# Side-chain preferences of a nanobody paratope against a Hyphomicrobiales toxin

The surface of the target covered by the binder was a mixed one. Neighbouring strands supplied a patch of aliphatic side chains interspersed with arginines, while helical and loop segments at its margins added acidic residues and exposed backbone. The target was a toxin from Hyphomicrobiales, possibly one domain of a longer protein, and the binder was a nanobody. All structures and all binding outcomes described here were computed by a model; none was measured.

Target sequence: MLVNITGDSLSLHGFEWDELKRSVNVQKHGIDFTDAIRVFEDDRAISVRTYSGSDSVRWVTVGLVDGRLVAVIHAQRNDRTRIISARAARNEEHKVYGPP
Starting nanobody sequence: QVQLVESGGGLVQAGGSLRLSCAASGNIFRGYTVGWYRQTPGSQRELVATISTLEGDDAGNTNYVDSVKGRFTISGDNAKNTVYLQMSSLKPEDTAVYYCNLEEYIGKGRKEYDYWGQGTQVTVSS

Structure prediction before any mutation:
């Protein structure tokens, strides 16, 4: 199922995800994609592109969601942002983000 | 402004090893990816390996193209702002000019800067 969250003014881009992956992510990481997209509201969020072979297909964005540091894995599809997974930030990601 | 300086290239026999260094100077934002690329005359630069300041999904923060997997290792030393490419089991096909690249991202997934070094020659003799 695709979800466009334009009313929250998070960006000019809509969001999308696979609903089964959303459910699995809640079970596995305790983070709902509908909450994870708020990472893009953090002006201090840090993003990098990740590579698979010679292709740059995914991004990771680290930022605060409700005071907790999360990492969101996503890909750009035209004018939409596809959320692939979301998890708590790891120790190295806390160091990169720095103190609040 | 970031400046990149590669070093460690040279002539080596097939089966040998070299370690390339990419030293970065200047102000670097916290979100970046460093890549090693290589180029032979008449061809486009091709990606070899990348290392990012953030971890991706379960694959961690490094990536390799298939032709170098198991032979090359990319690593970083944040205290020295230096990225290394350890090359082992070198083949004549690895002969190329090796360039380091730094992609710096500012905010929400937007690539802002793309920096390149001058390159270092690696020559693998049979």
């Amino acid at each position: 199922m695709l979800v466009n969250i334009t009313g929250d003014s998070l960006s000019l881009h809509g969001f999308e995800w696979d609903e089964l992956k959303r459910s699995v992510n809640v079970q596995k990481h305790g983070i709902d994609f509908t909450d994870a997209i708020r990472v893009f509201e953090d002006d201090r969020a840090i993003s990098v592109r990740t590579y698979s072979g010679s292709d740059s297909v995914r991004w990771v964005t680290v930022g605060l969601v409700d005071g907790r540091l999360v990492a969101v894995i996503h890909a750009q599809r035209n004018d939409r942002t596809r959320i692939i997974s979301a998890r708590a930030a790891r120790n190295e990601e806390h160091k990169v983000y720095g103190p609040p | 402004q970031v400046q990149l300086v590669e070093s460690g290239g040279g002539l080596v026999q097939a089966g040998g090893s070299l370690r390339l260094s990419c030293a970065a100077s200047g102000n670097i934002f916290r979100g970046y990816t460093v890549g090693w690329y290589r180029q032979t005359p008449g061809s486009q630069r091709e990606l070899v390996a990348t290392i990012s300041t953030l971890e991706g999904d379960d694959a961690g923060n490094t990536n390799y193209v298939d032709s170098v997997k198991g032979r090359f290792t990319i690593s970083g030393d944040n205290a020295k702002n230096t990225v290394y490419l350890q090359m082992s089991s070198l083949k004549p096909e690895d002969t190329a000019v090796y360039y380091c690249n730094l992609e710096e991202y500012i905010g929400k997934g937007r690539k802002e800067y793309d920096y390149w070094g001058q390159g270092t020659q690696v020559t693998v003799s049979s």

Residues were numbered sequentially along each chain, not by an antibody scheme. In the modelled starting complex, the binder's CDR2 lay over the aliphatic patch, where L54 packed against target residues I46, V48, V60, V62 and V96. Beside it, binder E55 and D57 formed salt bridges with target R90 and R58. In CDR3, binder E103 paired with target R49, Y105 packed across S47, V48, R49 and W59, and K108 reached F40 and D43. In CDR1, the side chains of R30 and T33 hydrogen-bonded to target backbone. Each mutant below was compared with the running best at that point, which was at first the starting nanobody.

1. The first mutation was L54V, in CDR2. Once L54V was in the sequence, predicted affinity was higher, and the mutant became the running best. Leucine had packed on target I46, V48, V60, V62 and V96; valine packed on V48, V60 and E93, and binder R30 lost its hydrogen bond to the backbone of V96. The contacts therefore did not explain the gain. A better fit of the smaller side chain was a possible reason.

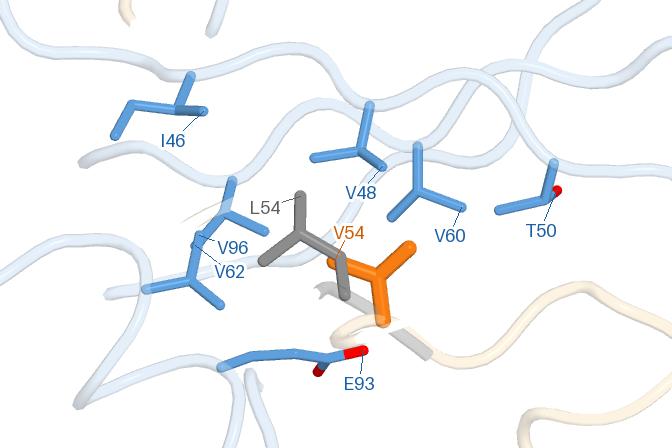
Close-up of L54V, with the old side chain in gray, the new one in orange and target residues including V48, V60 and E93 in blue. These views use one predicted model apiece and draw its polar contacts as dashes; only those that persist from model to model count as bonds in the text.

2. The next mutation, Y105F, removed a single hydroxyl group from CDR3. When Y105F was introduced into the running best, predicted binding to the target was greatly weakened, and the mutation was not kept. Y105 had packed on target S47, V48, R49 and W59, but the model gave no dependable placement for the mutant. Phenylalanine keeps the aromatic ring, so the loss presumably lay with the missing hydroxyl, although no hydrogen bond from Y105 had been seen that would account for it.

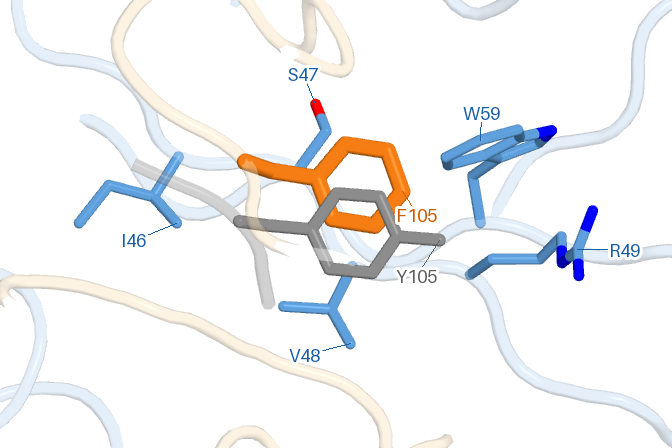
Close-up of Y105F with target residues I46, S47, V48, R49 and W59.

3. This mutant combined G31A in CDR1 with K108R in CDR3. Following G31A/K108R, the nanobody was predicted to bind the target far less tightly, and the running best was retained. G31 had made only slight contact with target V48 and V96. K108 had hydrogen-bonded to the backbone of F40 and D42 and packed on F40 and A45. The mutant's pose was too uncertain to show what replaced these contacts. Arginine keeps the positive charge but is bulkier, which may have disturbed the lysine's arrangement; the pair did not show which mutation was responsible.

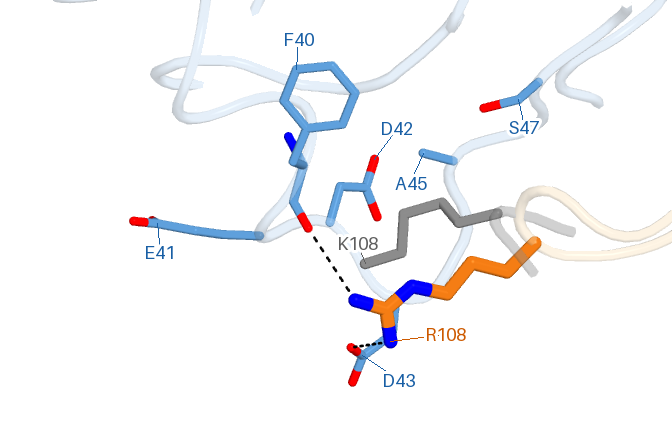
Close-up of K108R, from the G31A/K108R mutant, with target residues F40, E41, D42, D43, A45 and S47.

4. D57P in CDR2 was then combined with Y105F. With D57P/Y105F in place, modelled binding to the target dropped sharply, and neither mutation was carried forward. D57 had formed a salt bridge with target R58 and packed on I73 and I84, while Y105 had packed on S47, V48, R49 and W59. No reliable pose emerged for the mutant. Proline cannot replace the aspartate's charge, which may have added to the loss, but Y105F alone had already been predicted to be severely damaging, so the separate effect of D57P remained unknown.

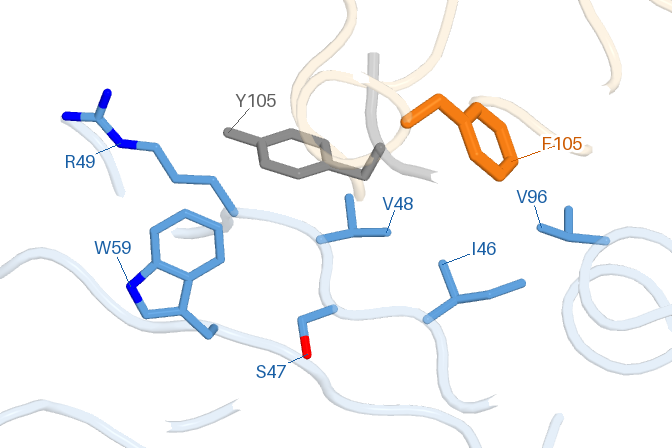
Close-up of Y105F, from the D57P/Y105F mutant, with target residues including V48, R49, W59 and V96.

5. R110L replaced a charged CDR3 side chain with an aliphatic one. Once R110L was in the sequence, predicted affinity was far lower, and R110 was restored. This arginine had shown no steady contact with the target, and the mutant could not be placed with confidence. The contacts offered no explanation for so large a loss.

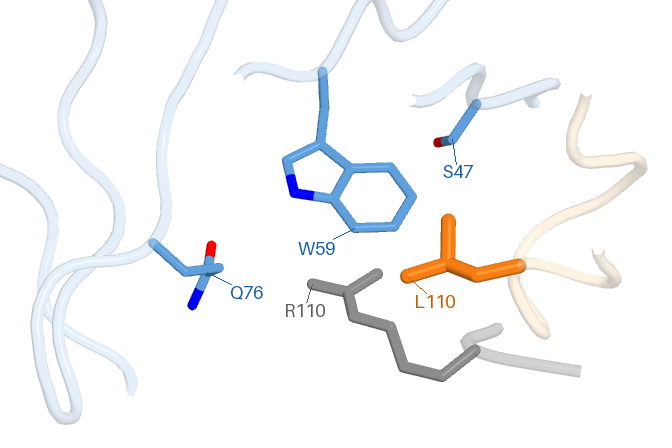
Close-up of R110L with target residues S47, W59 and Q76.

6. G107P placed a proline within CDR3. When G107P was introduced into the running best, predicted binding was greatly weakened, and the mutation was rejected. G107 had shared a backbone-to-backbone hydrogen bond with target S47; in the mutant that bond was absent, and P107 packed on R44 and I46 instead. Proline is stiffer than glycine and lacks a backbone N–H, so a poorer backbone fit was the likely cause. The new side-chain packing evidently did not compensate.

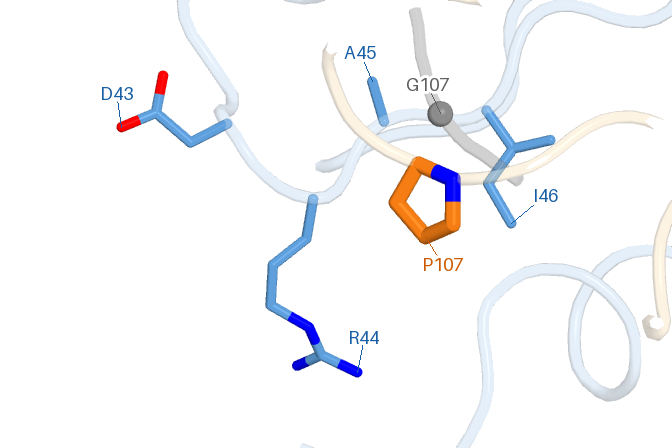
Close-up of G107P with target residues D43, R44, A45 and I46.

7. V54A shortened the valine introduced earlier. Following V54A, the nanobody was predicted to bind the target far less tightly, and V54 stayed. The valine had packed on target V48, V60 and E93, whereas the alanine mutant had no trustworthy pose. Alanine is smaller and offers less nonpolar surface, so under-filling of this aliphatic site was a reasonable inference.

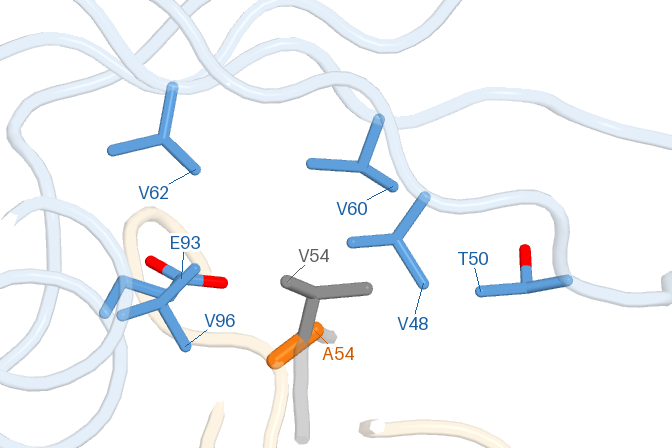
Close-up of V54A, laid onto the earlier design's pose, with target residues V48, T50, V60, V62, E93 and V96.

8. Two CDR2 mutations, T53Y and G56S, were tested together. With T53Y/G56S in place, modelled binding dropped sharply, and the running best was unchanged. T53 had lightly touched target E92, E93 and V96, and G56 had lightly touched V60 and I73. The model did not settle on a clear pose for the mutant. Tyrosine is much larger than threonine and may have crowded the site, but the separate effects of T53Y and G56S could not be distinguished.

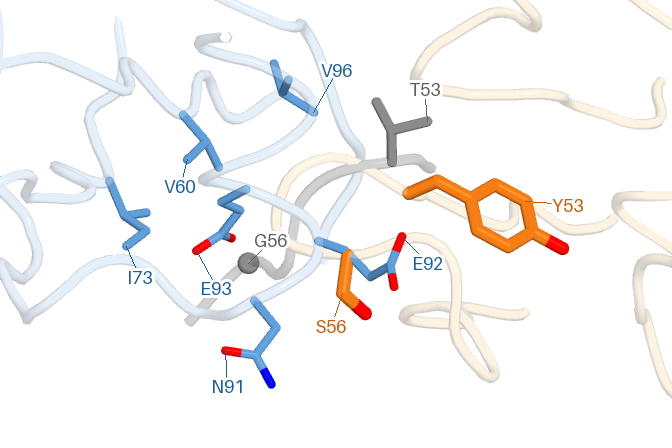
Close-up of T53Y/G56S, laid onto the earlier design's pose, with target residues including V60, I73, E92, E93 and V96.

9. E103D and K108R, both in CDR3, each preserved the sign of the charge. Once E103D/K108R was in the sequence, predicted affinity was lower, by a clear but not extreme margin, and the mutant was set aside. D103 kept the salt bridge with target R49. R108, however, lost the lysine's hydrogen bonds to the backbone of F40 and D42 and made only glancing contact with its surroundings, including E41 and D43. Those lost bonds may have contributed, though the shorter D103 could not be excluded as a cause.

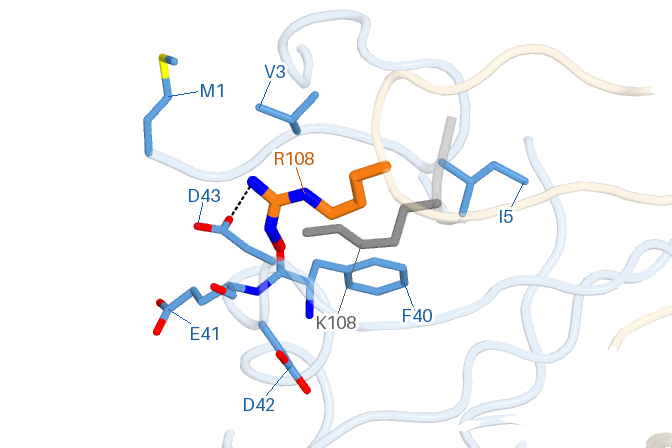
Close-up of K108R, from the E103D/K108R mutant, with target residues including F40, E41, D42 and D43.

10. G31A in CDR1 was next paired with G56L in CDR2. When G31A/G56L was introduced into the running best, predicted binding was greatly improved, and the mutant became the new running best. A31 packed on target V96, and L56 packed on T50, R58 and I73, where glycine had made only faint contact. R30 regained its hydrogen bond to the backbone of V96. D57 exchanged its salt bridge with R58 for a hydrogen bond to S85, and E55 no longer packed on R90. Added nonpolar contact probably contributed, but the two mutations were not separated.

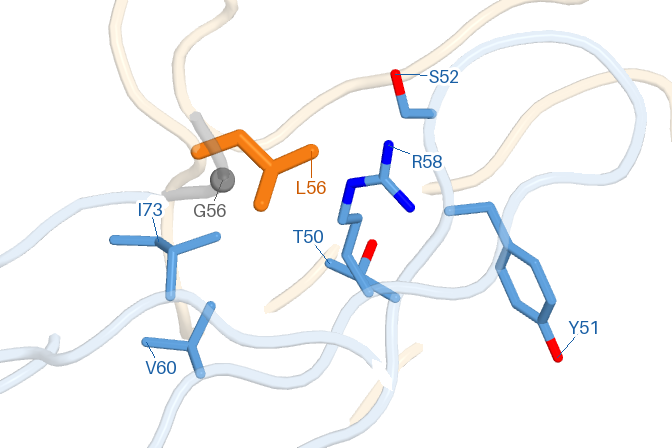
Close-up of G56L, from the G31A/G56L mutant, with target residues T50, Y51, S52, R58, V60 and I73.

11. T33D introduced an acidic residue into CDR1. Following T33D, the nanobody was predicted to bind the target far less tightly, and T33 was kept. The threonine side chain had hydrogen-bonded to the backbone of target R49, while the mutant had no well-defined pose. Threonine is neutral and aspartate is charged, so the cost of placing a charge at this contact was a plausible, though unproven, reason.

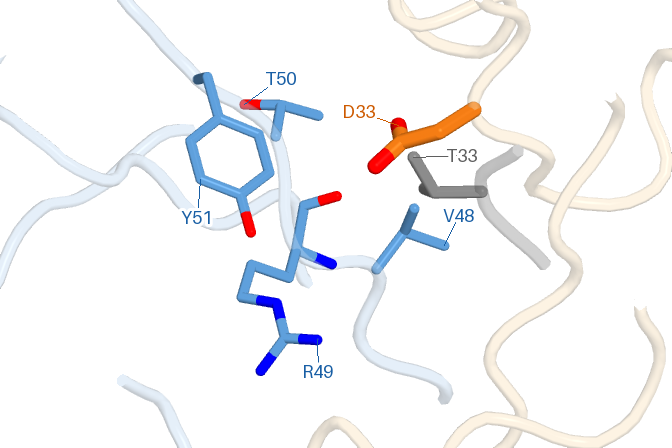
Close-up of T33D with target residues V48, R49, T50 and Y51.

12. V54L was combined with G107S. With V54L/G107S in place, modelled binding dropped sharply, and neither mutation was retained. L54 packed on target V62 as well as V48, V60 and E93, and S107 touched A45 and I46 only lightly. Elsewhere, Y37 gained a hydrogen bond to Y51, but R30 lost its packing on K95 and V96 and its hydrogen bond to the V96 backbone. The larger leucine may have disturbed the neighbouring CDR1 contacts; the pair left the responsible mutation uncertain.

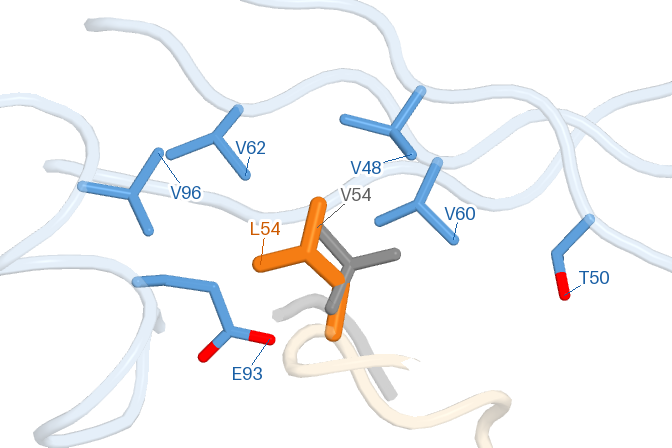
Close-up of V54L, from the V54L/G107S mutant, with target residues V48, T50, V60, V62, E93 and V96.

13. T53D and R110K were introduced together. Once T53D/R110K was in the sequence, predicted affinity was far lower, and the running best stood. T53 had lain close to target E92, E93 and V96, and R110 had brushed D8, S9 and L10. No firm pose was obtained for the mutant. Placing an aspartate near two glutamates invites charge repulsion, which may have contributed, but the effect of R110K was not isolated.

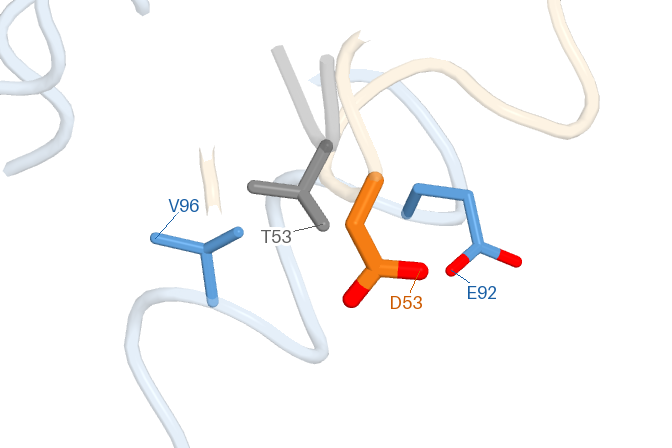
Close-up of T53D, from the T53D/R110K mutant and laid onto the earlier design's pose, with target residues E92 and V96.

14. S52T in CDR2 was joined with E103F in CDR3. When S52T/E103F was introduced into the running best, predicted binding was greatly weakened, and the mutant was discarded. T52 made the same light contacts with target V48 and T50 as serine had. E103 had formed a salt bridge with R49 and a hydrogen bond to Y51; F103 packed on R49 and W59 instead. The binder shifted, and R30 lost its contacts with K95 and V96. Loss of the glutamate's charge was a likely contributor, although S52T was not tested alone.

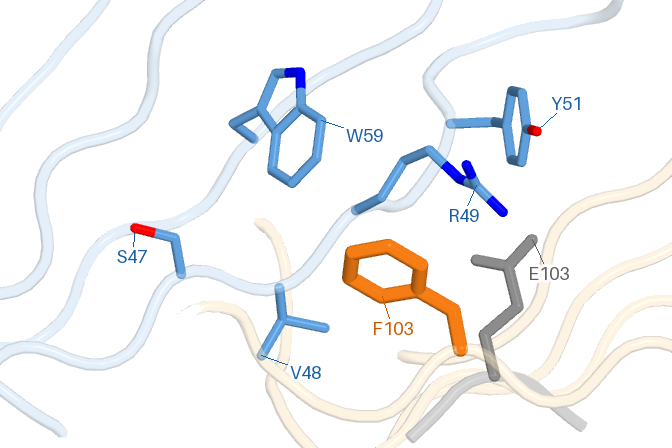
Close-up of E103F, from the S52T/E103F mutant, with target residues S47, V48, R49, Y51 and W59.

15. G109S added a small polar side chain to CDR3. Following G109S, the nanobody was predicted to bind the target less tightly, a plain rather than drastic loss, and G109 was retained. The glycine's backbone-to-backbone hydrogen bond with target L10 disappeared, and S109 made no steady contact. K108 gained a salt bridge with D43 but lost its hydrogen bond to the D42 backbone and its packing on A45. Serine is bulkier than glycine, which may have displaced the loop.

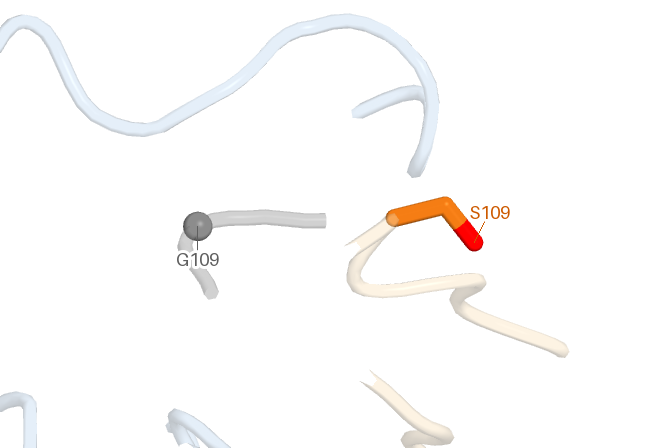
Close-up of G109S, with the old binder laid onto the new pose and no target residue near enough to be drawn.

16. V54L was then examined alone. With V54L in place, modelled binding dropped sharply, and valine was kept. L54 packed on target V48, V60, V62, E93 and V96, a broader set than valine had reached. Against this, R30 lost its packing on K95 and E103 lost its hydrogen bond to Y51. Leucine may simply have been too large here, its wider packing being outweighed by disturbance elsewhere.

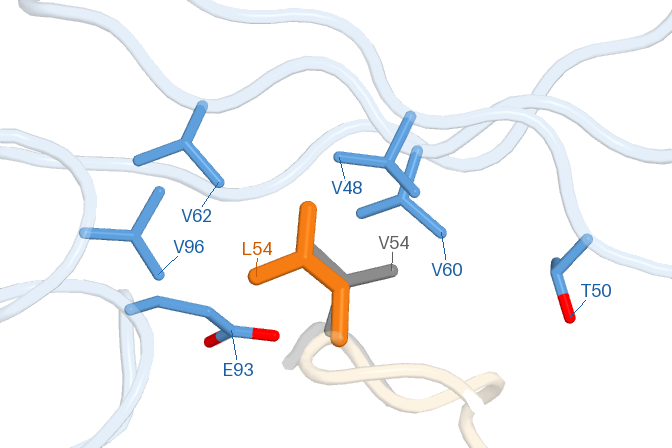
Close-up of V54L with target residues V48, T50, V60, V62, E93 and V96.

17. K108F replaced a charged CDR3 side chain with an aromatic one. Once K108F was in the sequence, predicted affinity was far lower, and the running best was again unchanged. K108 had hydrogen-bonded to the backbone of target F40 and D42 and packed on A45; the mutant's placement was unresolved. Phenylalanine has neither the charge nor the hydrogen-bonding group of lysine, which plausibly accounted for the loss.

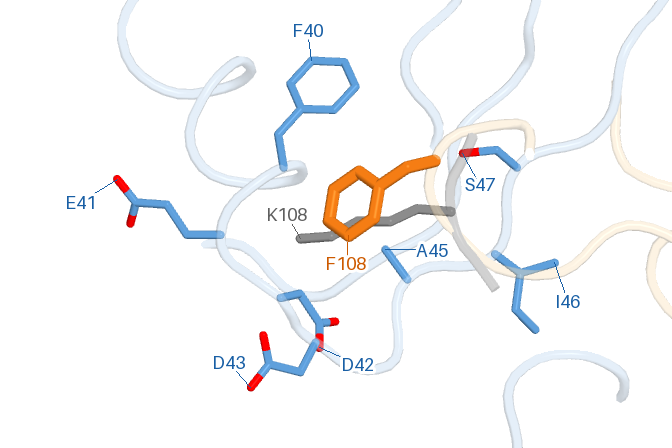
Close-up of K108F with target residues including F40, D42, D43 and A45.

The overall best was therefore the L54V/G31A/G56L mutant, predicted to bind far more tightly than the starting nanobody.

Final nanobody sequence: QVQLVESGGGLVQAGGSLRLSCAASGNIFRAYTVGWYRQTPGSQRELVATISTVELDDAGNTNYVDSVKGRFTISGDNAKNTVYLQMSSLKPEDTAVYYCNLEEYIGKGRKEYDYWGQGTQVTVSS

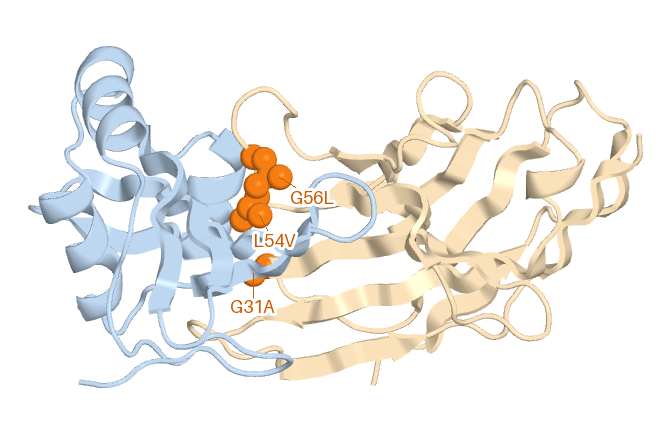
The whole final complex, with the target in pale blue, the binder in pale orange and the side chains that differ from the start as orange spheres.

What this target wanted from a binder, according to the predictions, was closely fitted nonpolar contact in CDR2 together with specific polar contacts from CDR1 and CDR3. At position 54 the predictions favored valine: alanine and leucine each failed when tested alone in a valine-bearing background. More contact was thus not a reliable guide to better predicted binding. Alanine at 31 and leucine at 56 were favored as a pair, with L56 adding contacts to target T50, R58 and I73, but their individual contributions remained unknown.

In CDR1, the predictions favored the neutral, hydrogen-bonding T33 over aspartate. In CDR3 they favored Y105 with its hydroxyl, and K108 with its reach to the target backbone at F40 and D42. Phenylalanine at 108 failed alone, and arginine failed in both combinations tried. E103 was best left as glutamate, facing target R49 and Y51, although both of its replacements were tested alongside other mutations. R110 also appeared worth keeping, for reasons the contacts did not reveal.

The predictions advised against proline at 107 and serine at 109, where glycine's backbone contacts seemed to matter. They also gave no support for tyrosine or aspartate at 53, though neither was tested alone. Contacts at R30, E55 and N63 recurred in the final model and would be sensible to preserve, but those positions were never mutated, so their importance was inferred from the modelled structure only.